Researcher: The target is the cell filamentation protein Fic from Enterococcus cecorum: MKDEATIQSDFQKLLDSDYSITEKALRLFLYMSKNQIFWDGNKRCALISANALMYKYGVGLLSIPEADFITFNEYLSNYYHSDQTSQERQLLHFMYDHCIFGIDYQS

The starting design is an 87-residue minibinder: NNSSAEVNEMGAKLLAFLLAGSPTEEDLRAVKRGLRKINRALFDGDEEKATKALRALLARYGIKDSEKEAKRIVRVEYLLVHKINGN

This is the structural model for those sequences.
């Protein structure tokens, strides 16, 4: 089992950071996905958790359009298998550009 | 398939913290129950049931969503599990 104290500390540090709520939600999704927090290798609830944060502050919706799923999965796989910050930035950039919906992004 | 409905304890704790702020044992149990309902429905391919379960969990914590938004979240979770390998 992963060290609960370390996970909780990382989680709290993210929430207390200066990042926007939208960026916090994206980084939370990435953290939960890479560290397999919700399942034995499954990321089923990471999206629900990221959206709970976005809903709580009324900033929008995180969703992956079906047309973008292949590209998303490629970037997520690259991030999952790499320690390089460039892969993290690539995935974050893609998600900011394609996966954030709501009042803040509609016009 | 029992493993598809199981809920990781740490994931449930983090979500309970996000939803409740200072979650009690009752909050953790409620979140785990909600996630199990969502996960079981997704495993069964029943996106409508998963949507209802998600909305019920959010409503417990005063979070109002639209059915459309909840359906989009559920659709992505379904695709990640069943249609596109989202390891």
């Amino acid at each position: 089992m992963k060290d609960e104290a370390t996970i909780q500390s990382d989680f709290q540090k993210l929430l207390d950071s200066d990042y926007s709520i939208t960026e916090k939600a994206l980084r939370l999704f990435l953290y939960m996905s890479k560290n397999q927090i919700f399942w034995d290798g499954n990321k089923r609830c990471a999206l629900i958790s990221a959206n709970a944060l976005m809903y709580k502050y009324g900033v929008g919706l995180l969703s992956i359009p079906e047309a973008d799923f292949i590209t998303f999965n490629e970037y997520l796989s690259n991030y999952y298998h790499s320690d390089q910050t460039s892969q993290e930035r690539q995935l974050l950039h893609f998600m900011y550009d394609h996966c954030i919906f709501g009042i803040d992004y509609q016009s | 398939n029992n493993s598809s409905a199981e809920v990781n304890e740490m994931g449930a704790k983090l979500l309970a913290f996000l939803l409740a702020g200072s979650p009690t044992e009752e909050d953790l149990r409620a979140v785990k129950r909600g996630l199990r309902k969502i996960n079981r429905a997704l495993f069964d391919g029943d996106e409508e049931k998963a949507t209802k379960a998600l909305r019920a969990l959010l409503a417990r914590y005063g979070i109002k969503d639209s059915e459309k938004e909840a359906k989009r979240i559920v659709r992505v979770e379904y695709l990640l599990v069943h249609k596109i390998n989202g390891n």

Where do they meet?

Modeller: Binder helix 1 lies against a hydrophobic patch around target F11, L15, M32 and L53. Helix 4 runs across target L47, Y55, L61 and F69, while helix 2 approaches target R44 and the loop before helix 4 rests on target Y55. Binder K13 and R75 form salt bridges with target E4 and E66, respectively. All structures and outcomes here come from computation, not measurement.

Researcher: What does L to Y at position 18 of the binder do?

Modeller: Predicted binding is much weaker. L18, in helix 1, nestles among target F11, L15, S49 and L53, and its backbone hydrogen-bonds to target K56. The mutant cannot be placed reliably, so I can only infer that tyrosine is too large or polar there. The start remains the working design.

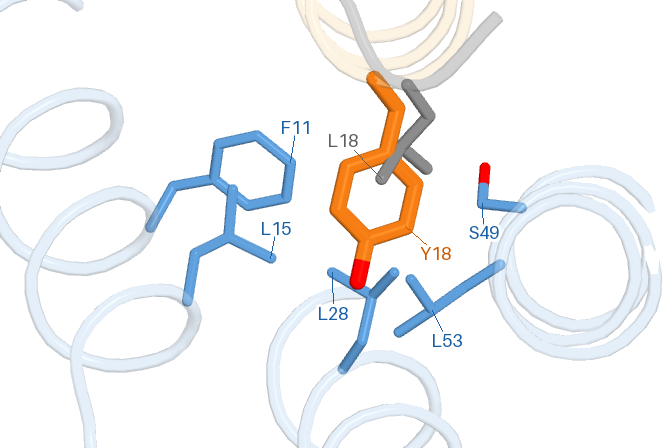
L to Y at position 18, with the old side chain gray, the new one orange, and target F11, L15, S49 and L53 blue. Throughout, dashed lines are the polar contacts of just the one model drawn; some don't hold up in repeat predictions, and the text doesn't count them.

Researcher: And M to P at position 10, with E to Q at position 77?

Modeller: That scores far below the working design, with no dependable binding geometry. M10 touches target E4, I7 and I37, while E77 lies against target R44 and hydrogen-bonds to the backbone of target L47. Proline may disrupt helix 1, and glutamine removes a negative charge beside an arginine, but their effects cannot be separated.

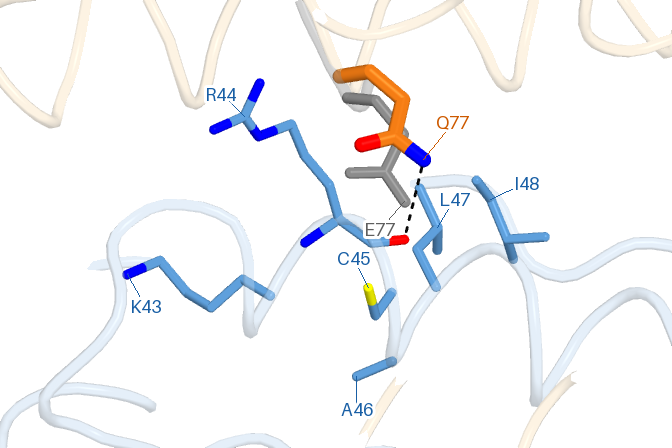
E to Q at position 77, near target R44, L47 and I48.

Researcher: What about I to W at position 73?

Modeller: The modelled interaction gets much weaker. I73, in helix 4, fits against target N51, Y55 and L61. Tryptophan's bulky rings plausibly keep the helix from seating, though the mutant's placement is too uncertain to show that.

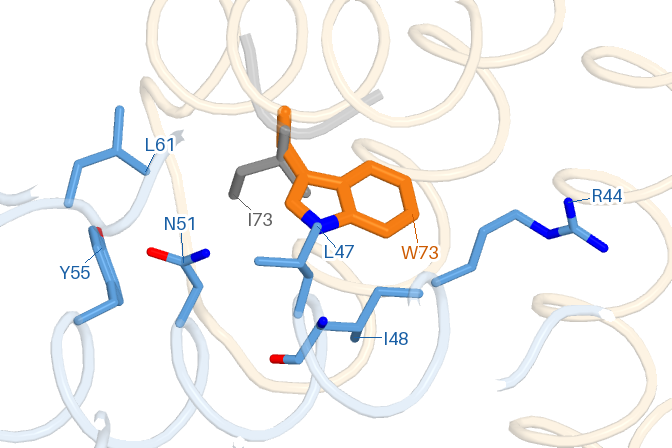
I to W at position 73, among target L47, N51, Y55 and L61.

Researcher: How about M to H at position 10, with N to Q at position 39?

Modeller: Predicted binding is about the same, and neither change is kept. H10 still touches target E4 and I7 but loses I37. In helix 2, N39 rests on target W39, whereas Q39 only grazes target D40, G41, R44 and C45. Neither lost contact appears essential.

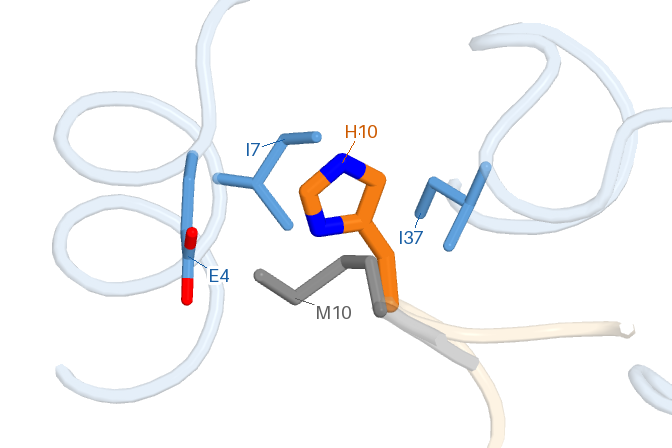
M to H at position 10, beside target E4, I7 and I37.

Researcher: What happens with E to D at position 77?

Modeller: It scores below the working design. Aspartate makes a salt bridge with target R44 and a hydrogen bond to its backbone, and binder L80 picks up target F72. However, glutamate's packing and hydrogen bond with target L47 are gone. Since the charge is unchanged, the shorter reach may be the cost.

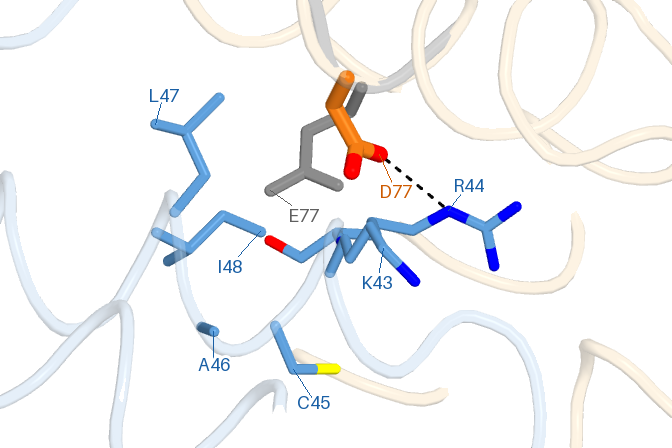
E to D at position 77, near target R44, L47 and I48.

Researcher: And L to I at position 14?

Modeller: Predicted binding is stronger, so this mutant becomes the working design. Both side chains reach from helix 1 to target F11, M32 and I37, so the contacts do not explain the gain. Isoleucine branches closer to the backbone and may fit that hydrophobic surface more snugly.

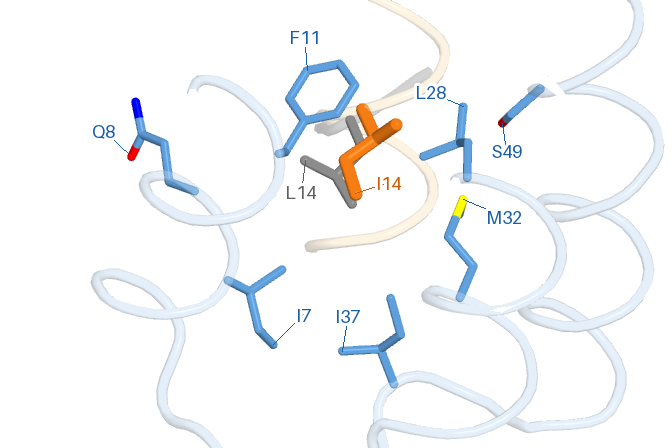
L to I at position 14, among target F11, M32 and I37.

Researcher: What does N to D at position 39 do?

Modeller: The modelled interaction hardly changes, and N39 stays. In the current working design it hydrogen-bonds to target R44. Aspartate forms a salt bridge there but also sits near the negative target D40, so attraction and repulsion may cancel. Binder A12 and K32 gain contact with target W39, without a net benefit.

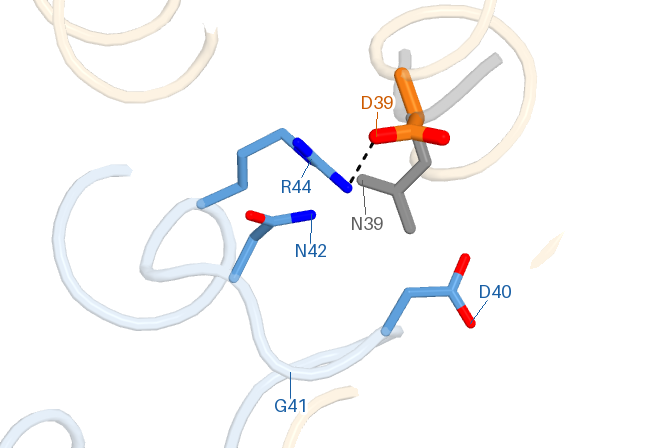
N to D at position 39, near target D40 and R44.

Researcher: How about M to F at position 10?

Modeller: It scores level with the working design and is not kept. Phenylalanine touches target E4 and I7, just as methionine now does, and binder V81 picks up target R44. The ring seems to be accommodated without finding a new partner.

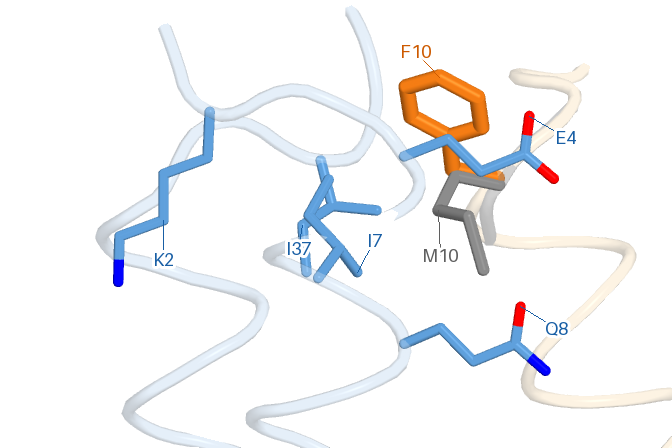
M to F at position 10, beside target E4, I7 and I37.

Researcher: And I to D at position 14, with R to V at position 72?

Modeller: Predicted binding is far weaker, and no trustworthy arrangement emerges. Aspartate puts a charge where I14 meets the nonpolar target F11, M32 and I37, which is probably costly. Valine is much shorter than R72, which stretches along target L61, F101 and Y105. Either change, or both, could be responsible.

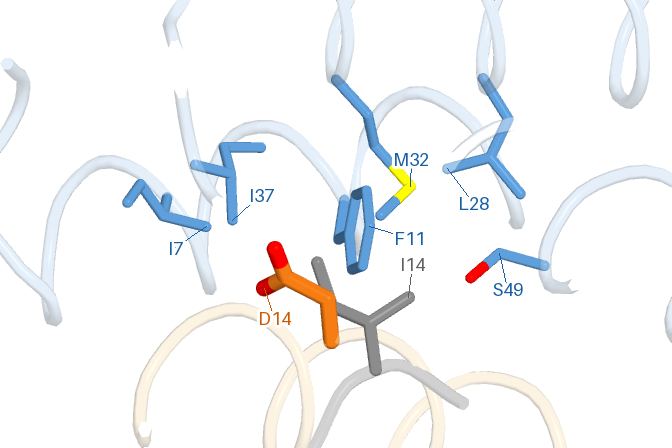
I to D at position 14, among target F11, M32 and I37.

Researcher: What about L to T at position 18, with I to S at position 38?

Modeller: The pair scores far below the working design. T18 touches target A52 and L53, with a backbone hydrogen bond to target K56, but lacks leucine's contacts with target F11 and S49. I38, in helix 2, only brushes target I48, and S38 has no consistent partner. Farther away, binder L58 loses target Y55, and binder I73 trades target L61 for I48. Poorer filling near F11 is a plausible cause, though serine might also unsettle the binder's fold.

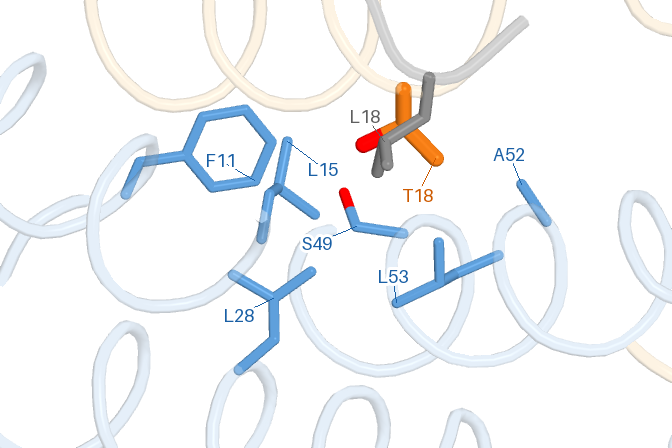
L to T at position 18, near target F11, S49, A52 and L53.

Researcher: What happens with K to N at position 13 and L to W at position 15?

Modeller: The modelled interaction gets far weaker, leaving the binder's placement unresolved. Asparagine cannot reproduce the salt bridge from K13 to target E4, and tryptophan may crowd target I48 and S49, where binder L15 sits. This mutant cannot tell us which matters more.

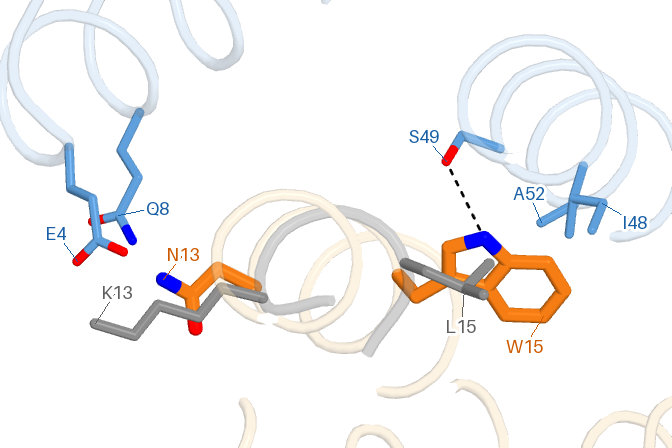
L to W at position 15 and K to N at position 13, with target E4, I48 and S49.

Researcher: And V to I at position 76?

Modeller: Predicted binding is weaker. V76, in helix 4, meets target L47 and I64, and isoleucine keeps those while adding target S63. Meanwhile binder E69 gains target Y105 and binder L58 loses target Y55. The extra bulk may nudge the binder out of position, so an added contact need not mean a better fit.

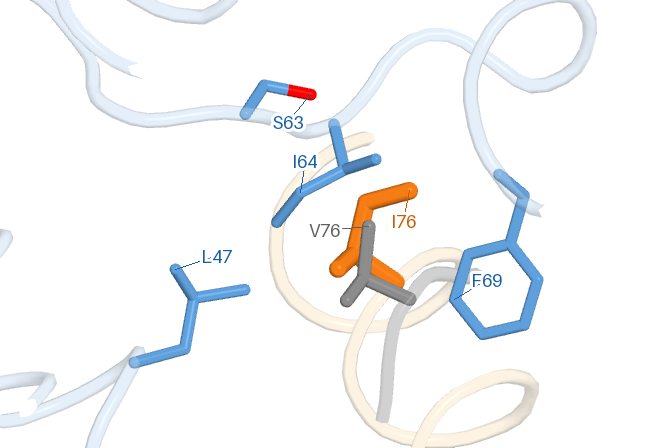
V to I at position 76, among target L47, S63, I64 and F69.

Researcher: How about N to D at position 39, with I to T at position 73?

Modeller: This scores below the working design. T73 touches target L47 and I48, giving up isoleucine's contacts with target N51, Y55 and L61. Position 39 leaves target R44 and merely skims G41, and binder I84 loses target N73. Because D39 alone makes little difference, the smaller, more polar threonine is the likelier cause.

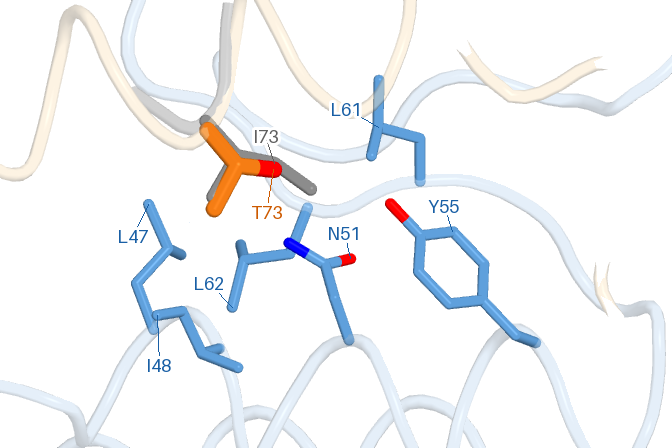
I to T at position 73, among target L47, I48, N51, Y55 and L61.

Researcher: What about E to D at position 69, with I to Y at position 84?

Modeller: The modelled interaction gets stronger, and both changes join I14 in the working design. D69, in helix 4, stays against target L61 but lacks glutamate's hydrogen bond to target Y55 here. Y84, in the terminal loop, keeps target N73 and adds F69. Packing between aromatic rings could explain the gain, but neither change appears alone.

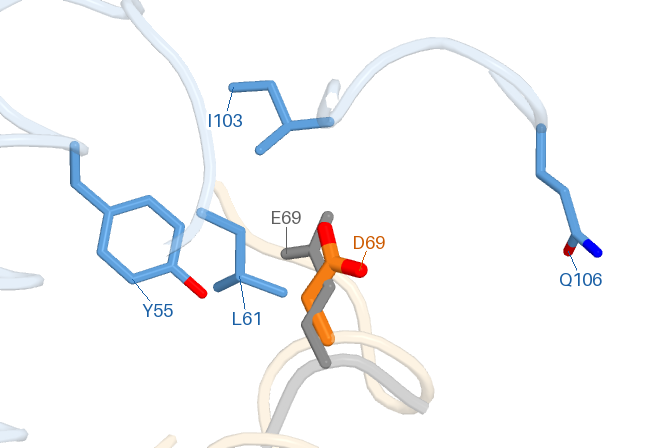
E to D at position 69, near target Y55 and L61.

Researcher: And F to Y at position 17?

Modeller: Predicted binding is essentially unchanged, so F17 stays. Either ring extends from helix 1 onto target F11 and L15, suggesting that the hydroxyl adds little. Binder S66 and D69 gain hydrogen bonds to the backbone of target D104, with no evident advantage.

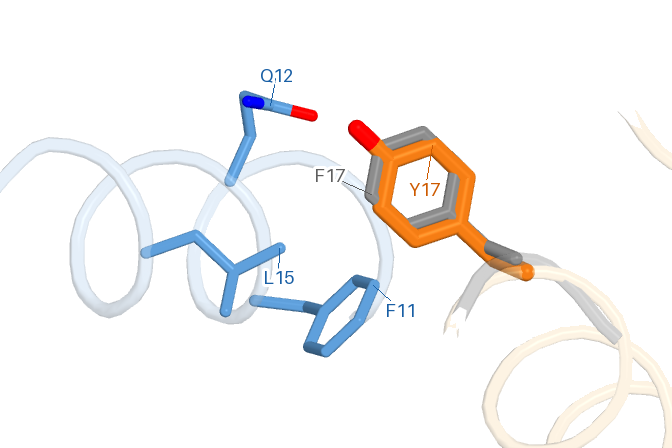
F to Y at position 17, beside target F11, Q12 and L15.

Researcher: What does E to W at position 77 do?

Modeller: The modelled interaction gets weaker. Tryptophan lies against target R44 and I48 and hydrogen-bonds to the R44 backbone, but gives up glutamate's contact with target L47. Binder L19 gains target A52, while binder L15, L35 and L54 lose target S49, C45 and I48, respectively. Like aspartate, it misses L47, which suggests that contact matters.

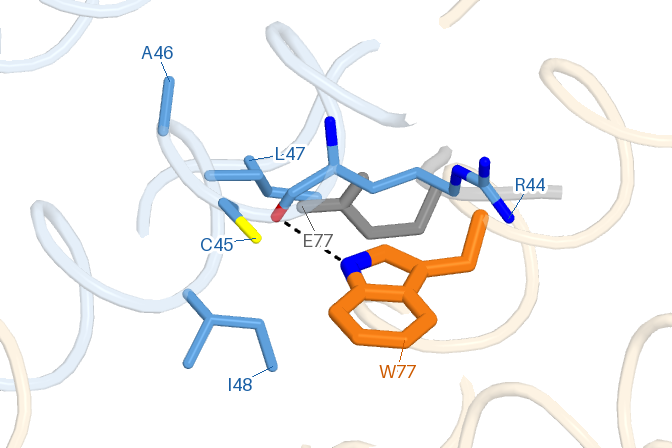
E to W at position 77, near target R44, L47 and I48.

Researcher: How about D to L at position 65?

Modeller: It scores above the working design and is carried forward. Both residues rest on target Y55 from the loop before helix 4, but leucine probably suits an aromatic ring better than a carboxylate does. Nearby, binder I63 gains target A52, and binder S66 hydrogen-bonds to target D104 and, through its backbone, to Y55. These gains may outweigh binder L58 and I73 leaving Y55 and binder L35 leaving target C45.

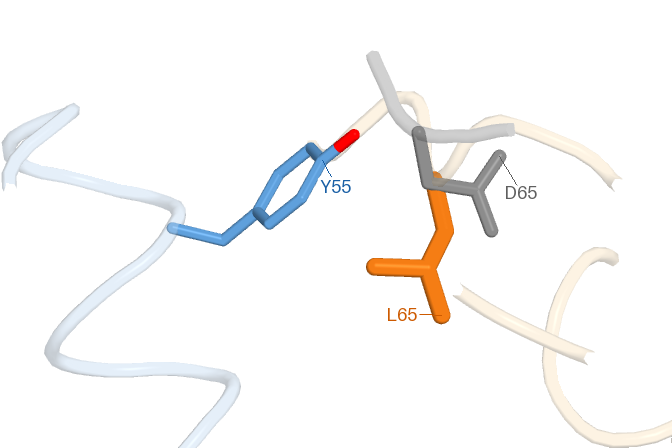
D to L at position 65, beside target Y55.

Researcher: Which design ranks highest overall?

Modeller: The one carrying I14, L65, D69 and Y84, whose predicted binding is far stronger than the start's: NNSSAEVNEMGAKILAFLLAGSPTEEDLRAVKRGLRKINRALFDGDEEKATKALRALLARYGIKLSEKDAKRIVRVEYLLVHKYNGN

Its interface is predicted with confidence, and in this complex binder D69 does hydrogen-bond to target Y55, although it also sits near the like charge of target D104.

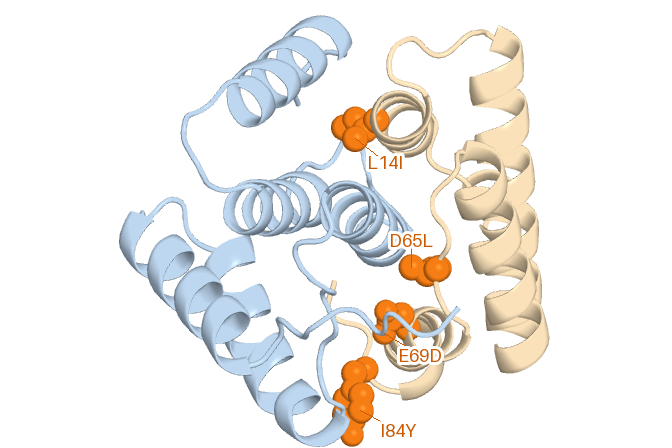
The whole final complex, with the target pale blue, the binder pale orange and the side chains that differ from the start as orange spheres.

Researcher: So what does this target want from a binder?

Modeller: The predictions favor closely sized hydrophobic side chains on helices 1 and 4. Around target F11, that means isoleucine at binder position 14, leucine at 18, and either phenylalanine or tyrosine at 17. Along target L47, they favor isoleucine at 73, valine at 76 and glutamate at 77. In the loops, they favor leucine at 65 against target Y55, and tyrosine at 84 against target F69, the latter supported only together with aspartate at 69. Binder positions 10 and 39 tolerate some variation without gain.

They argue against enlarging binder residues 18, 73, 76 or 77, or shortening 77. On the less certain evidence of paired changes, they also discourage proline at 10, aspartate at 14 and threonine at 18 or 73, and favor keeping binder K13, L15, I38 and R72.